A binder for this 4'-phosphopantetheinyl transferase domain-containing protein faces a chemically mixed surface. The site is built largely from β-strands, bordered by helices and loops, and sets aliphatic and aromatic side chains among charged ones. Covering it means displacing water from both kinds of group, which is generally favorable for the former and costly for the latter.

The target sequence is: MTHCPGLRAAAVASSSAFGGIGIDAEPHEVLPPEAVELILLPAEQQAVAQLEAEDPSIAWHKLIFSAKESVFKTWFPLARKWLDFLECEITIDQQARTFSAHLLRTDTLHQGVDLSQITGTWMAEGPVGQGLLATAITVRSN

The starting design, a 70-residue minibinder, is: SVYLSEVPFTADGKDFTLFVLRIESTGENVAVILDADGNILKMFEVYDLDRITVPFRDRDGNDKTVTVIF

Predicted structure:
């Protein structure tokens, strides 16, 4: 299953007040089970099990999806290349409301910016099924 | 989601950025507010794309609003 073309095309058209930016908003809903293996790495699936045990009120799989959308929106304007979901590993810091992204590629230096290690912030509001999730990445230029 | 708008604004002498996004699966439009460090401060549904009122809390703890006109 390839990525949704409309979503990826919209990400490449964004402009920003920051040197590099990627923002995503999603419904706060459970990610369909059939999408999990297409979007989350095995290590991420294991990490989500831990996060769910600590706070089941957050749709952690969906949050990882949103974080990867924000990574792509940051990546594509700089790299001008596709980035697959499984080429990105997200680690969530629940208490800091941050995440880090590690790109599983070697070609991560673009336009003077090294995108191999990216950090962002997240927010989840409302109950699952009625609320919103958002993730945001900002990067500075050299 | 897809970008609709990105608008910098100033409130209480601090810089912020308003992003408006459309959630393609639901058709909802969502405002997301970032501070200068990239932290998400607030997100909410928007229904009027010509004018968006942003609620926030100033440094003294008072609730305030800023209206962004497109």
């Amino acid at each position: 299953m390839t990525h949704c073309p409309g979503l990826r095309a919209a990400a490449v058209a964004s402009s920003s007040a920051f040197g590099g930016i990627g923002i995503d908003a999603e419904p706060h809903e459970v990610l369909p089970p059939e999408a999990v293996e297409l979007i989350l790495l095995p290590a991420e699936q294991q990490a989500v099990a831990q996060l769910e045990a600590e706070d089941p009120s957050i749709a952690w799989h969906k949050l990882i999806f949103s974080a990867k959308e924000s990574v792509f929106k940051t990546w594509f304007p700089l790299a001008r290349k596709w980035l697959d979901f499984l080429e990105c590993e997200i680690t969530i810091d629940q208490q800091a409301r941050t995440f880090s992204a590690h790109l599983l590629r070697t070609d991560t230096l673009h336009q003077g910016v090294d995108l191999s290690q990216i950090t962002g912030t997240w927010m989840a509001e409302g109950p699952v099924g009625q609320g919103l999730l958002a993730t945001a990445i900002t990067v500075r230029s050299n | 989601s897809v970008y609709l708008s990105e608008v910098p604004f100033t409130a209480d002498g601090k810089d912020f950025t308003l992003f408006v996004l459309r959630i393609e699966s639901t058709g909802e439009n969502v405002a997301v507010i970032l501070d200068a460090d990239g932290n998400i401060l607030k997100m909410f549904e928007v229904y009027d794309l010509d004018r968006i009122t942003v609620p926030f809390r100033d440094r003294d703890g008072n609730d305030k609003t800023v209206t962004v006109i497109f």

Each trial in this ranked series mutates the current lead, the best design up to that point, and is compared with it. All structures and binding changes are computed predictions, and none is measured.

## Trial 1: R22I

The R22I variant is predicted to gain affinity for the target. Binder position 22, on the second strand, makes no lasting contact with the target as either arginine or isoleucine, so the contacts do not explain the gain. R22I is carried forward.

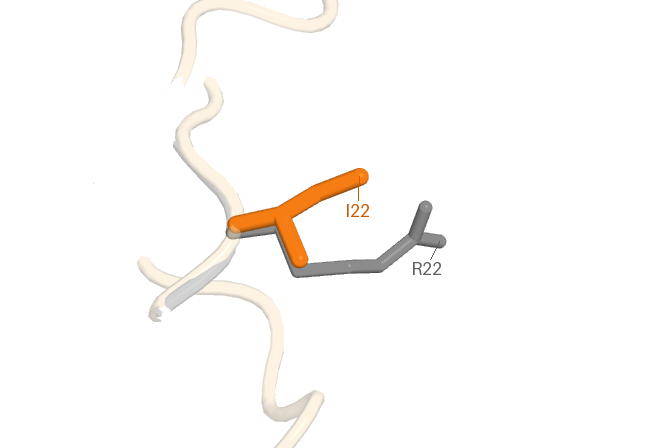
R22I, with no target residue near enough to draw; close-ups show the old side chain in gray, the new one in orange and any target residues in blue. In every panel, a dashed line is a polar contact in that particular model; the discussion ignores those that don't recur across predictions.

## Trial 2: E6R

The binder with E6R is expected to bind about as avidly as the current lead. On the first strand, the glutamate hydrogen-bonds to target S15, whereas the arginine lies against target F18. The binder shifts, and its V30 leaves target A25. The exchange appears roughly even, and E6 stays.

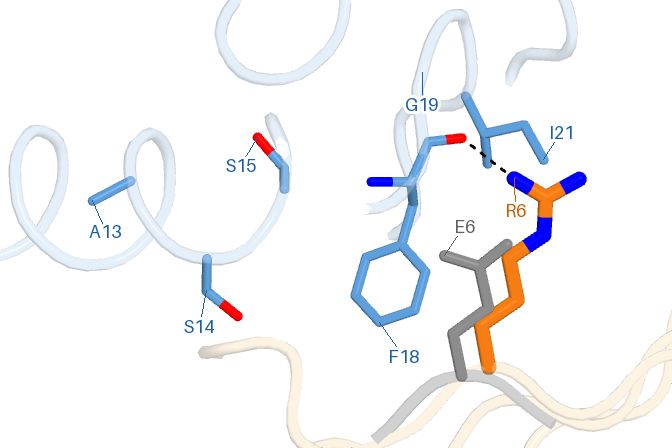
E6R beside target S15, F18 and I21.

## Trial 3: F19R+I40L

With F19R+I40L, the modelled binder binds far less readily. Binder F19, on the second strand, covers target I21 and I23; arginine keeps the latter contact but meets I21 through a hydrogen bond to its backbone. At binder loop position 40, leucine retains the patch around target W122 and A134 and adds a backbone hydrogen bond to target T121. The pose shifts, costing binder Y3 and V30 some contacts. Charge on a hydrophobic surface is a plausible cause, although neither mutation is isolated. Both are dropped.

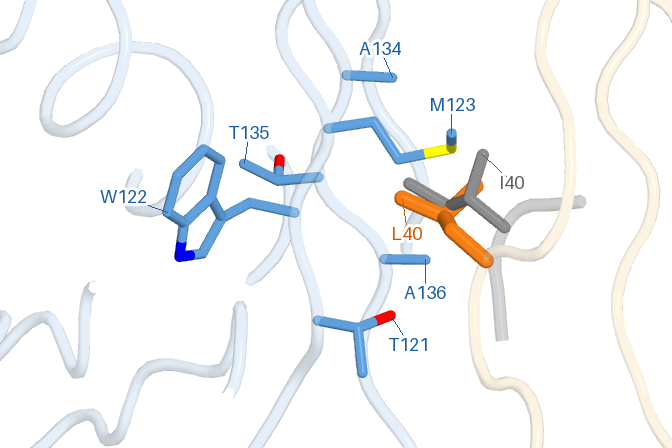
I40L among target T121, W122, M123 and A134 to A136.

## Trial 4: A36Y+D37E

Against the current lead, A36Y+D37E is computed to bind more weakly. In this binder loop, tyrosine only grazes target F18 and R140, adding little to alanine's reach. Binder D37 forms a salt bridge with target R140 that the longer glutamate fails to keep, and binder Y3 also leaves target K73. The lost ion pair may contribute, and neither mutation is kept.

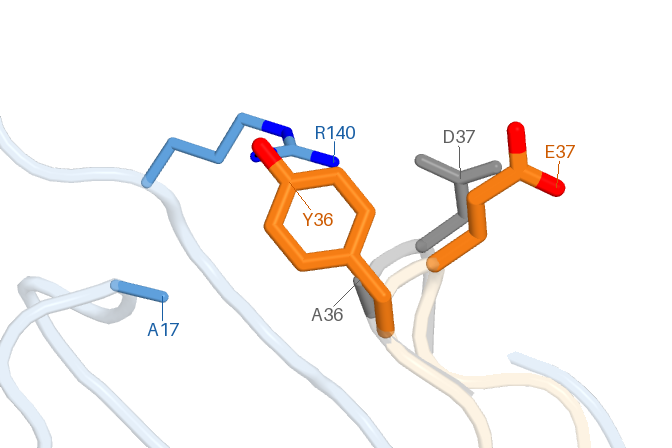
A36Y+D37E near target A17 and R140.

## Trial 5: E6Q+L21W

The E6Q+L21W variant is predicted to lose much of its affinity. Glutamine gives up the hydrogen bond to target S15. On the binder's second strand, tryptophan presses against target I23, D24 and A25, a stretch that leucine only brushes. The pose shifts, and binder S1 loses its hydrogen bonds to target D24 and A25. The indole may be too bulky here, though the effects cannot be separated. The lead stands.

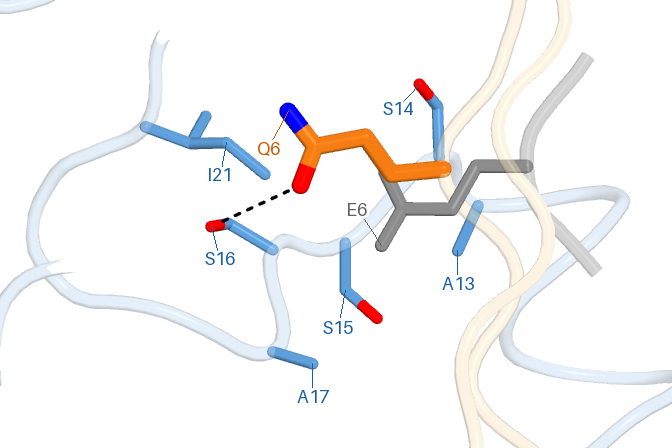
E6Q near target S15, S16 and I21.

## Trial 6: M43V+F44K

The binder with M43V+F44K is expected to bind more avidly than the current lead. Both positions lie on the fourth strand. Valine keeps methionine's contacts with target M123, E125, L132 and A134 while releasing A124 and L133; lysine, like phenylalanine, merely skims target L132. Binder Y3 loses its hydrogen bond to target I23 and its contact with target K73. Valine's preference for strands, or a more polar residue at the interface edge, could account for the gain. Both mutations are carried forward.

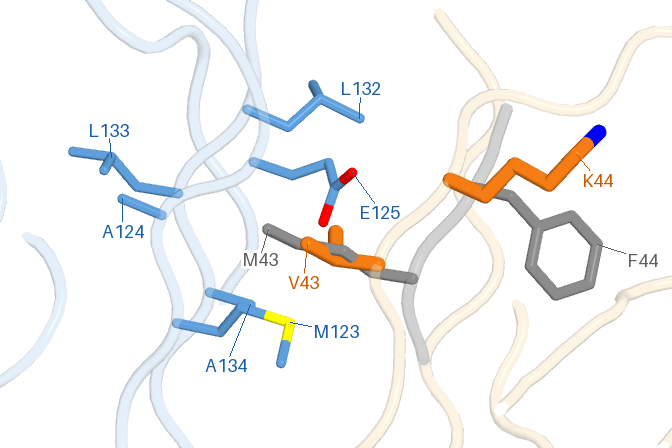
M43V+F44K facing target M123, E125, L132 and A134.

## Trial 7: K42L

With K42L, the modelled binder binds much as before. The fourth-strand lysine makes only glancing contact with target M123 and E125, and leucine makes none that persists. Binder Y3 regains contacts with target I23 and K73, while binder I40 loses its packing against target T121. Position 42 seems peripheral, and lysine stays.

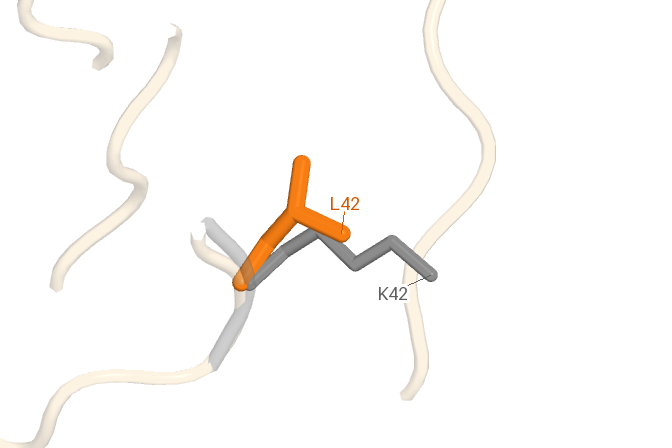
K42L, with the old binder overlaid on the new pose and no target residue near enough to draw.

## Trial 8: E6Y+F19Y

Against the current lead, E6Y+F19Y is computed to be about equivalent. Binder position 6 trades faint contacts with target A13 and S14 for packing against target F18. At binder position 19, tyrosine covers target I21 and I23 just as phenylalanine does, suggesting that either ring suits this patch. Binder V32 gains contact with target I23 as binder L34 loses it. The pair is not adopted.

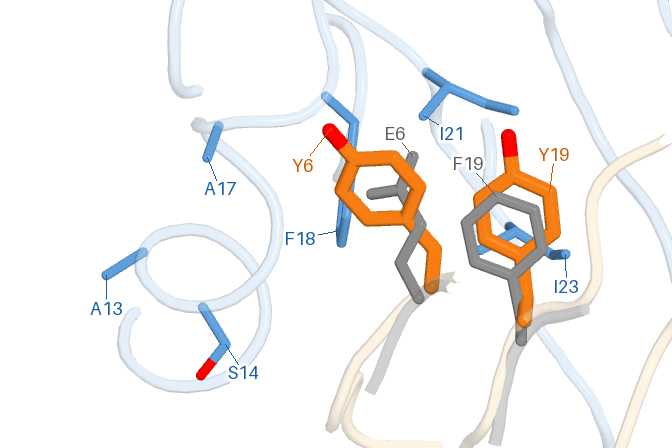
E6Y+F19Y with target A13, S14, F18, I21 and I23.

## Trial 9: S1I

The S1I variant is predicted to keep roughly the affinity of the current lead. The binder's N-terminal serine hydrogen-bonds to target D24, K73 and the backbone of A25, whereas isoleucine holds no stable contact. In the shifted pose, binder L21, V32 and K42 settle against target A25, I23 and E125, respectively, which may compensate. S1 is retained.

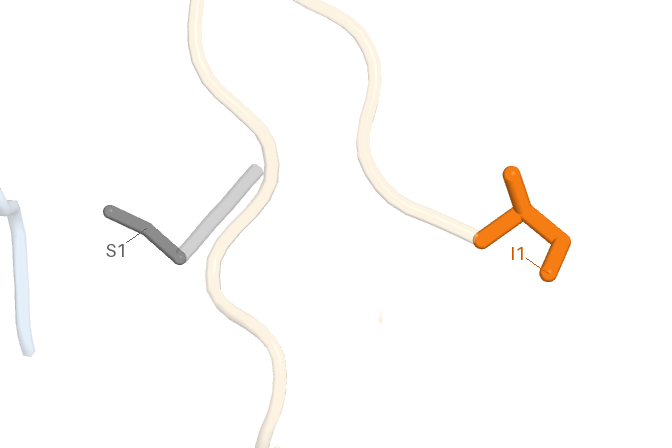
S1I, with the old binder overlaid on the new pose and no target residue within drawing range.

## Trial 10: F19Y+I40P

The binder with F19Y+I40P is expected to bind far less avidly than the current lead. No reliable placement emerges, so its contacts are unknown. In the lead, binder I40 nestles among target T121 to M123 and A134 to A136, and its backbone hydrogen-bonds to T121. Proline lacks an amide hydrogen and constrains the loop. It is the likelier cause, since F19Y is tolerated in trial 8, but it is not tested alone. The pair is discarded.

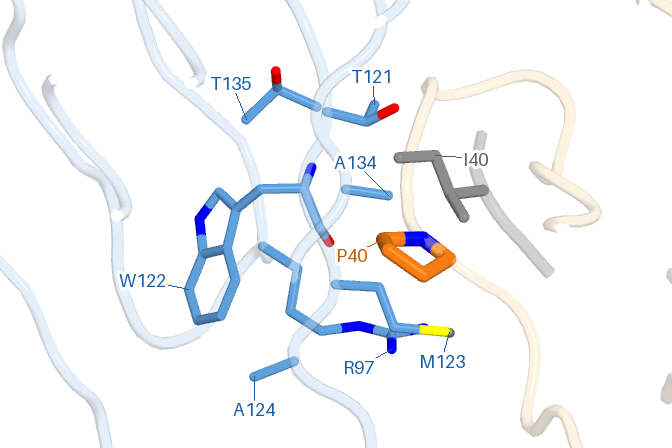
I40P, with the variant overlaid on the earlier pose, near target T121, W122, M123 and A134.

## Trial 11: I23R

With I23R, the modelled binder binds less readily. Binder I23, on the second strand, rests along target A25, E26 and P27. Arginine keeps only P27 of these and reaches target L132, while binder S1 loses part of its hydrogen bonding. A compact hydrophobic group probably fits this stretch better than a long charged one, and isoleucine stays.

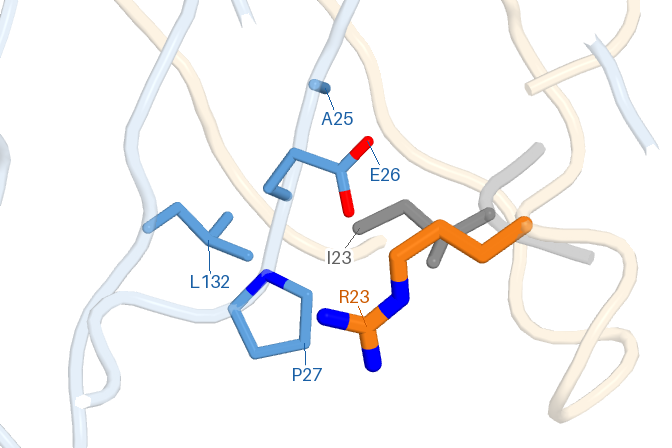
I23R beside target A25, E26, P27 and L132.

## Trial 12: L21Y

Against the current lead, L21Y is computed to bind more weakly. Tyrosine sits more firmly against target I23 than leucine does, but binder S1 and V30 lose their packing against target A25, and the S1 backbone loses its hydrogen bond to target D24. Together with trial 5, this suggests that a large ring here unsettles its neighbors. Leucine is kept.

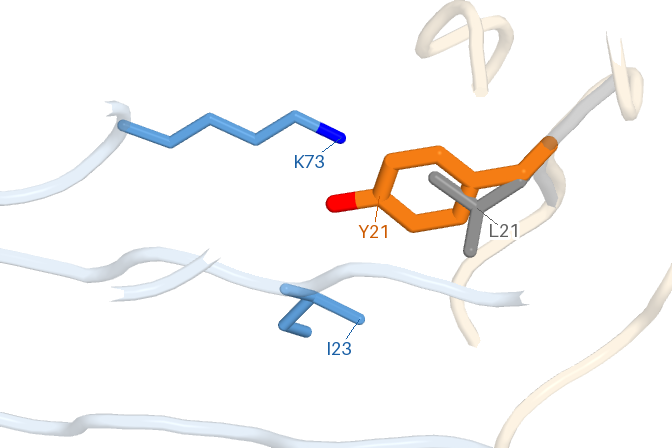
L21Y near target I23 and K73, with the old binder overlaid on the new pose.

## Trial 13: S1M

The S1M variant is predicted to bind with about the affinity of the current lead. Methionine replaces serine's hydrogen bonds with slight contacts to target I21 and K73. Elsewhere, binder K42 gains target E125, binder V30 leaves target A25, and binder E24 approaches the like-charged target E69. The terminal hydrogen bonds again appear dispensable, and the lead is unchanged.

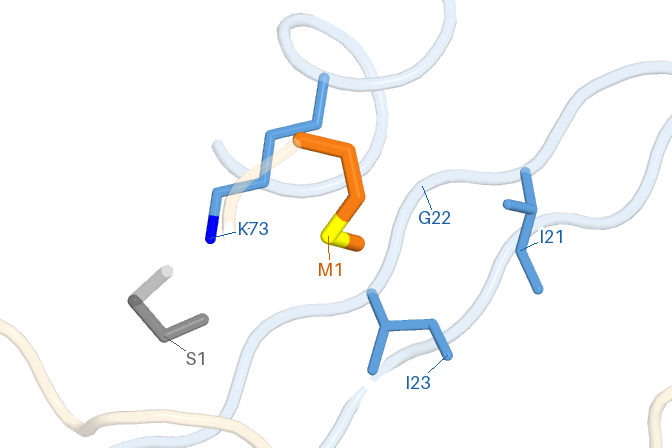
S1M near target I21, I23 and K73, with the old binder overlaid on the new pose.

## Trial 14: E24N+V30T

The binder with E24N+V30T is expected to bind far less avidly than the current lead. The variant cannot be placed with confidence. In the lead, binder loop residue E24 has no persistent partner, while V30, on the third strand, lies against target A25 and L132. Threonine would bring a hydroxyl into that nonpolar contact, a plausible penalty, though an effect of E24N cannot be excluded. Neither is retained.

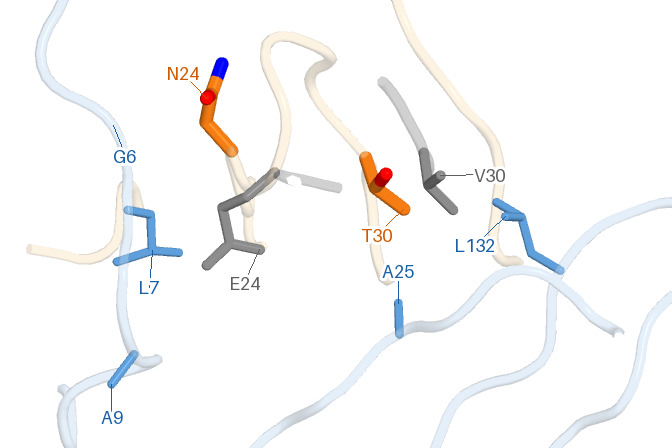
E24N+V30T with target L7, A25 and L132.

## Trial 15: S1T

With S1T, the modelled binder binds less readily. Threonine preserves the hydrogen bonds to target D24 and K73 and adds packing against D24, but loses the bond to the backbone of target A25. Since isoleucine and methionine forfeit that bond too, with no clear predicted cost, the contacts do not explain this result. Serine remains.

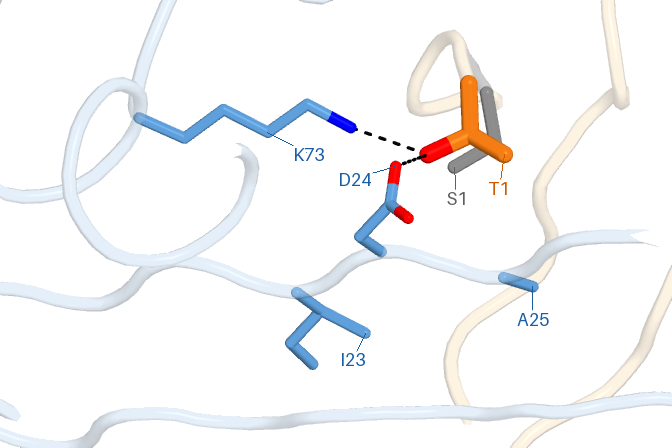
S1T among target I23, D24, A25 and K73.

## Trial 16: G38L+V43R

Against the current lead, G38L+V43R is computed to bind far more weakly. No trustworthy arrangement of the complex is obtained. In the lead, the backbone of binder G38 hydrogen-bonds to target T121, possibly in a loop conformation that leucine adopts poorly. Binder V43 occupies the largely nonpolar patch of target M123, L132 and A134, where arginine could be costly despite nearby target E125. Either mutation might be responsible, and both are dropped.

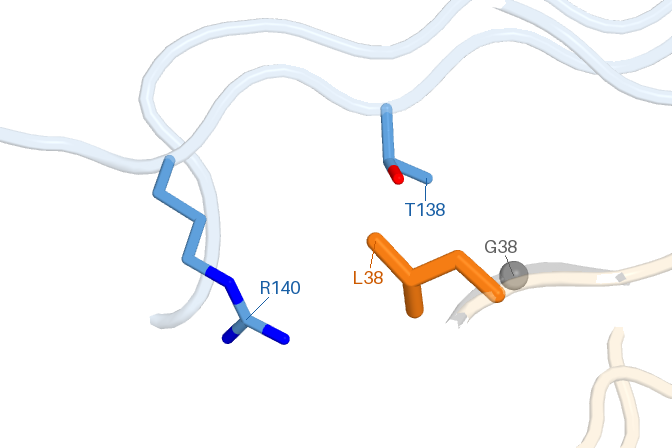
G38L near target T138 and R140.

## Trial 17: I22R+E28Q

The I22R+E28Q variant is predicted to gain affinity for the target. Binder position 22 returns to arginine, still without a lasting contact. On the third strand, glutamine removes a negative charge and lightly touches target P27 as well as L132. Binder Y3 gains packing against target A10 and I23 and a hydrogen bond to the latter's backbone, while binder I40 loses packing against target T121. Trial 1 favors isoleucine at position 22, hinting that E28Q helps, but the background differs and neither mutation is isolated here. Both are carried forward.

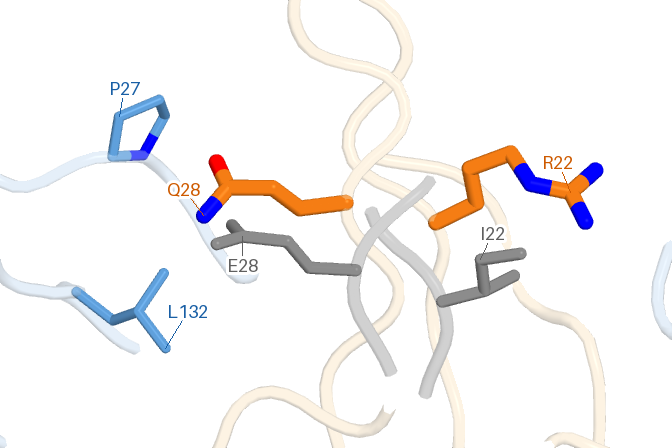
I22R+E28Q with target P27 and L132.

## Trial 18: D37T

The binder with D37T is expected to bind about as avidly as the current lead. Both loop residues only graze target T138; the earlier salt bridge to target R140 is already absent from this lead, which may be why the charge is expendable. As the pose shifts, binder L34 meets target F18 and binder Y3 leaves target A10. Aspartate stays.

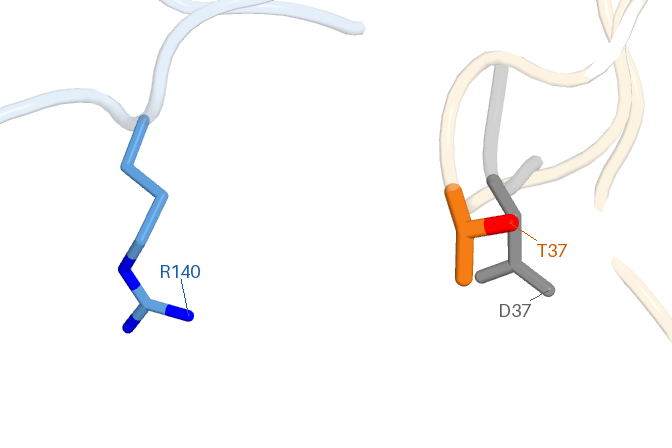
D37T near target R140.

## Trial 19: Y3L+I40R

With Y3L+I40R, the modelled binder binds far less readily. On the first strand, leucine keeps none of tyrosine's contacts with target A10, I23 and K73. The binder adopts a different pose, in which its R40 abandons the patch around target W122, forms a salt bridge with target E69 and lies against target F72, W82 and F85. These new contacts apparently cannot replace the original ones, though the blame cannot be apportioned. The pair is discarded.

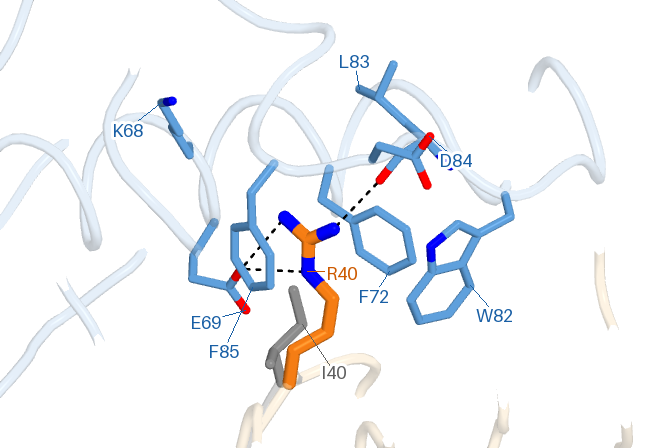
I40R near target E69, F72, W82 and F85, with the old binder overlaid on the new pose.

## The final design and what the target favors

The best design overall is that of trial 17. It differs from the start by E28Q+M43V+F44K, has a confidently modelled interface and is predicted to bind far better.

Its sequence is: SVYLSEVPFTADGKDFTLFVLRIESTGQNVAVILDADGNILKVKEVYDLDRITVPFRDRDGNDKTVTVIF

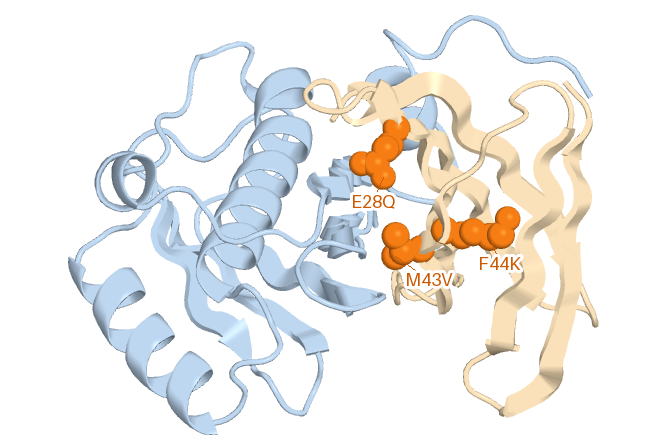
The final complex, with the target in pale blue, the binder in pale orange and side chains that differ from the start as orange spheres.

The predictions favor a mostly hydrophobic binder face with closely fitted side chains. Aromatic residues suit binder positions 3 and 19: Y3 lies against target A10, I23 and K73 and hydrogen-bonds to the I23 backbone, while phenylalanine or tyrosine at 19 covers target I21 and I23. Compact aliphatic residues suit binder positions 23 and 30, facing target A25 to P27 and L132, and binder L34 spans target I23 and A136, although it is never varied. The target patch around M123 and A134 is served by binder I40 and V43, with binder G38 supplying a backbone hydrogen bond to target T121.

At the margins, the predictions favor binder K44 and Q28, each in the company of its partner mutation, and tolerate some variety at binder positions 6, 37 and 42. Binder position 1 accepts serine, isoleucine or methionine, but threonine is disfavored. They argue against a large ring at binder position 21 and arginine at 23. On the less certain evidence of paired mutations, they also argue against arginine at binder positions 19, 40 or 43, threonine at 30, proline at 40, and replacing binder Y3 or G38 with leucine.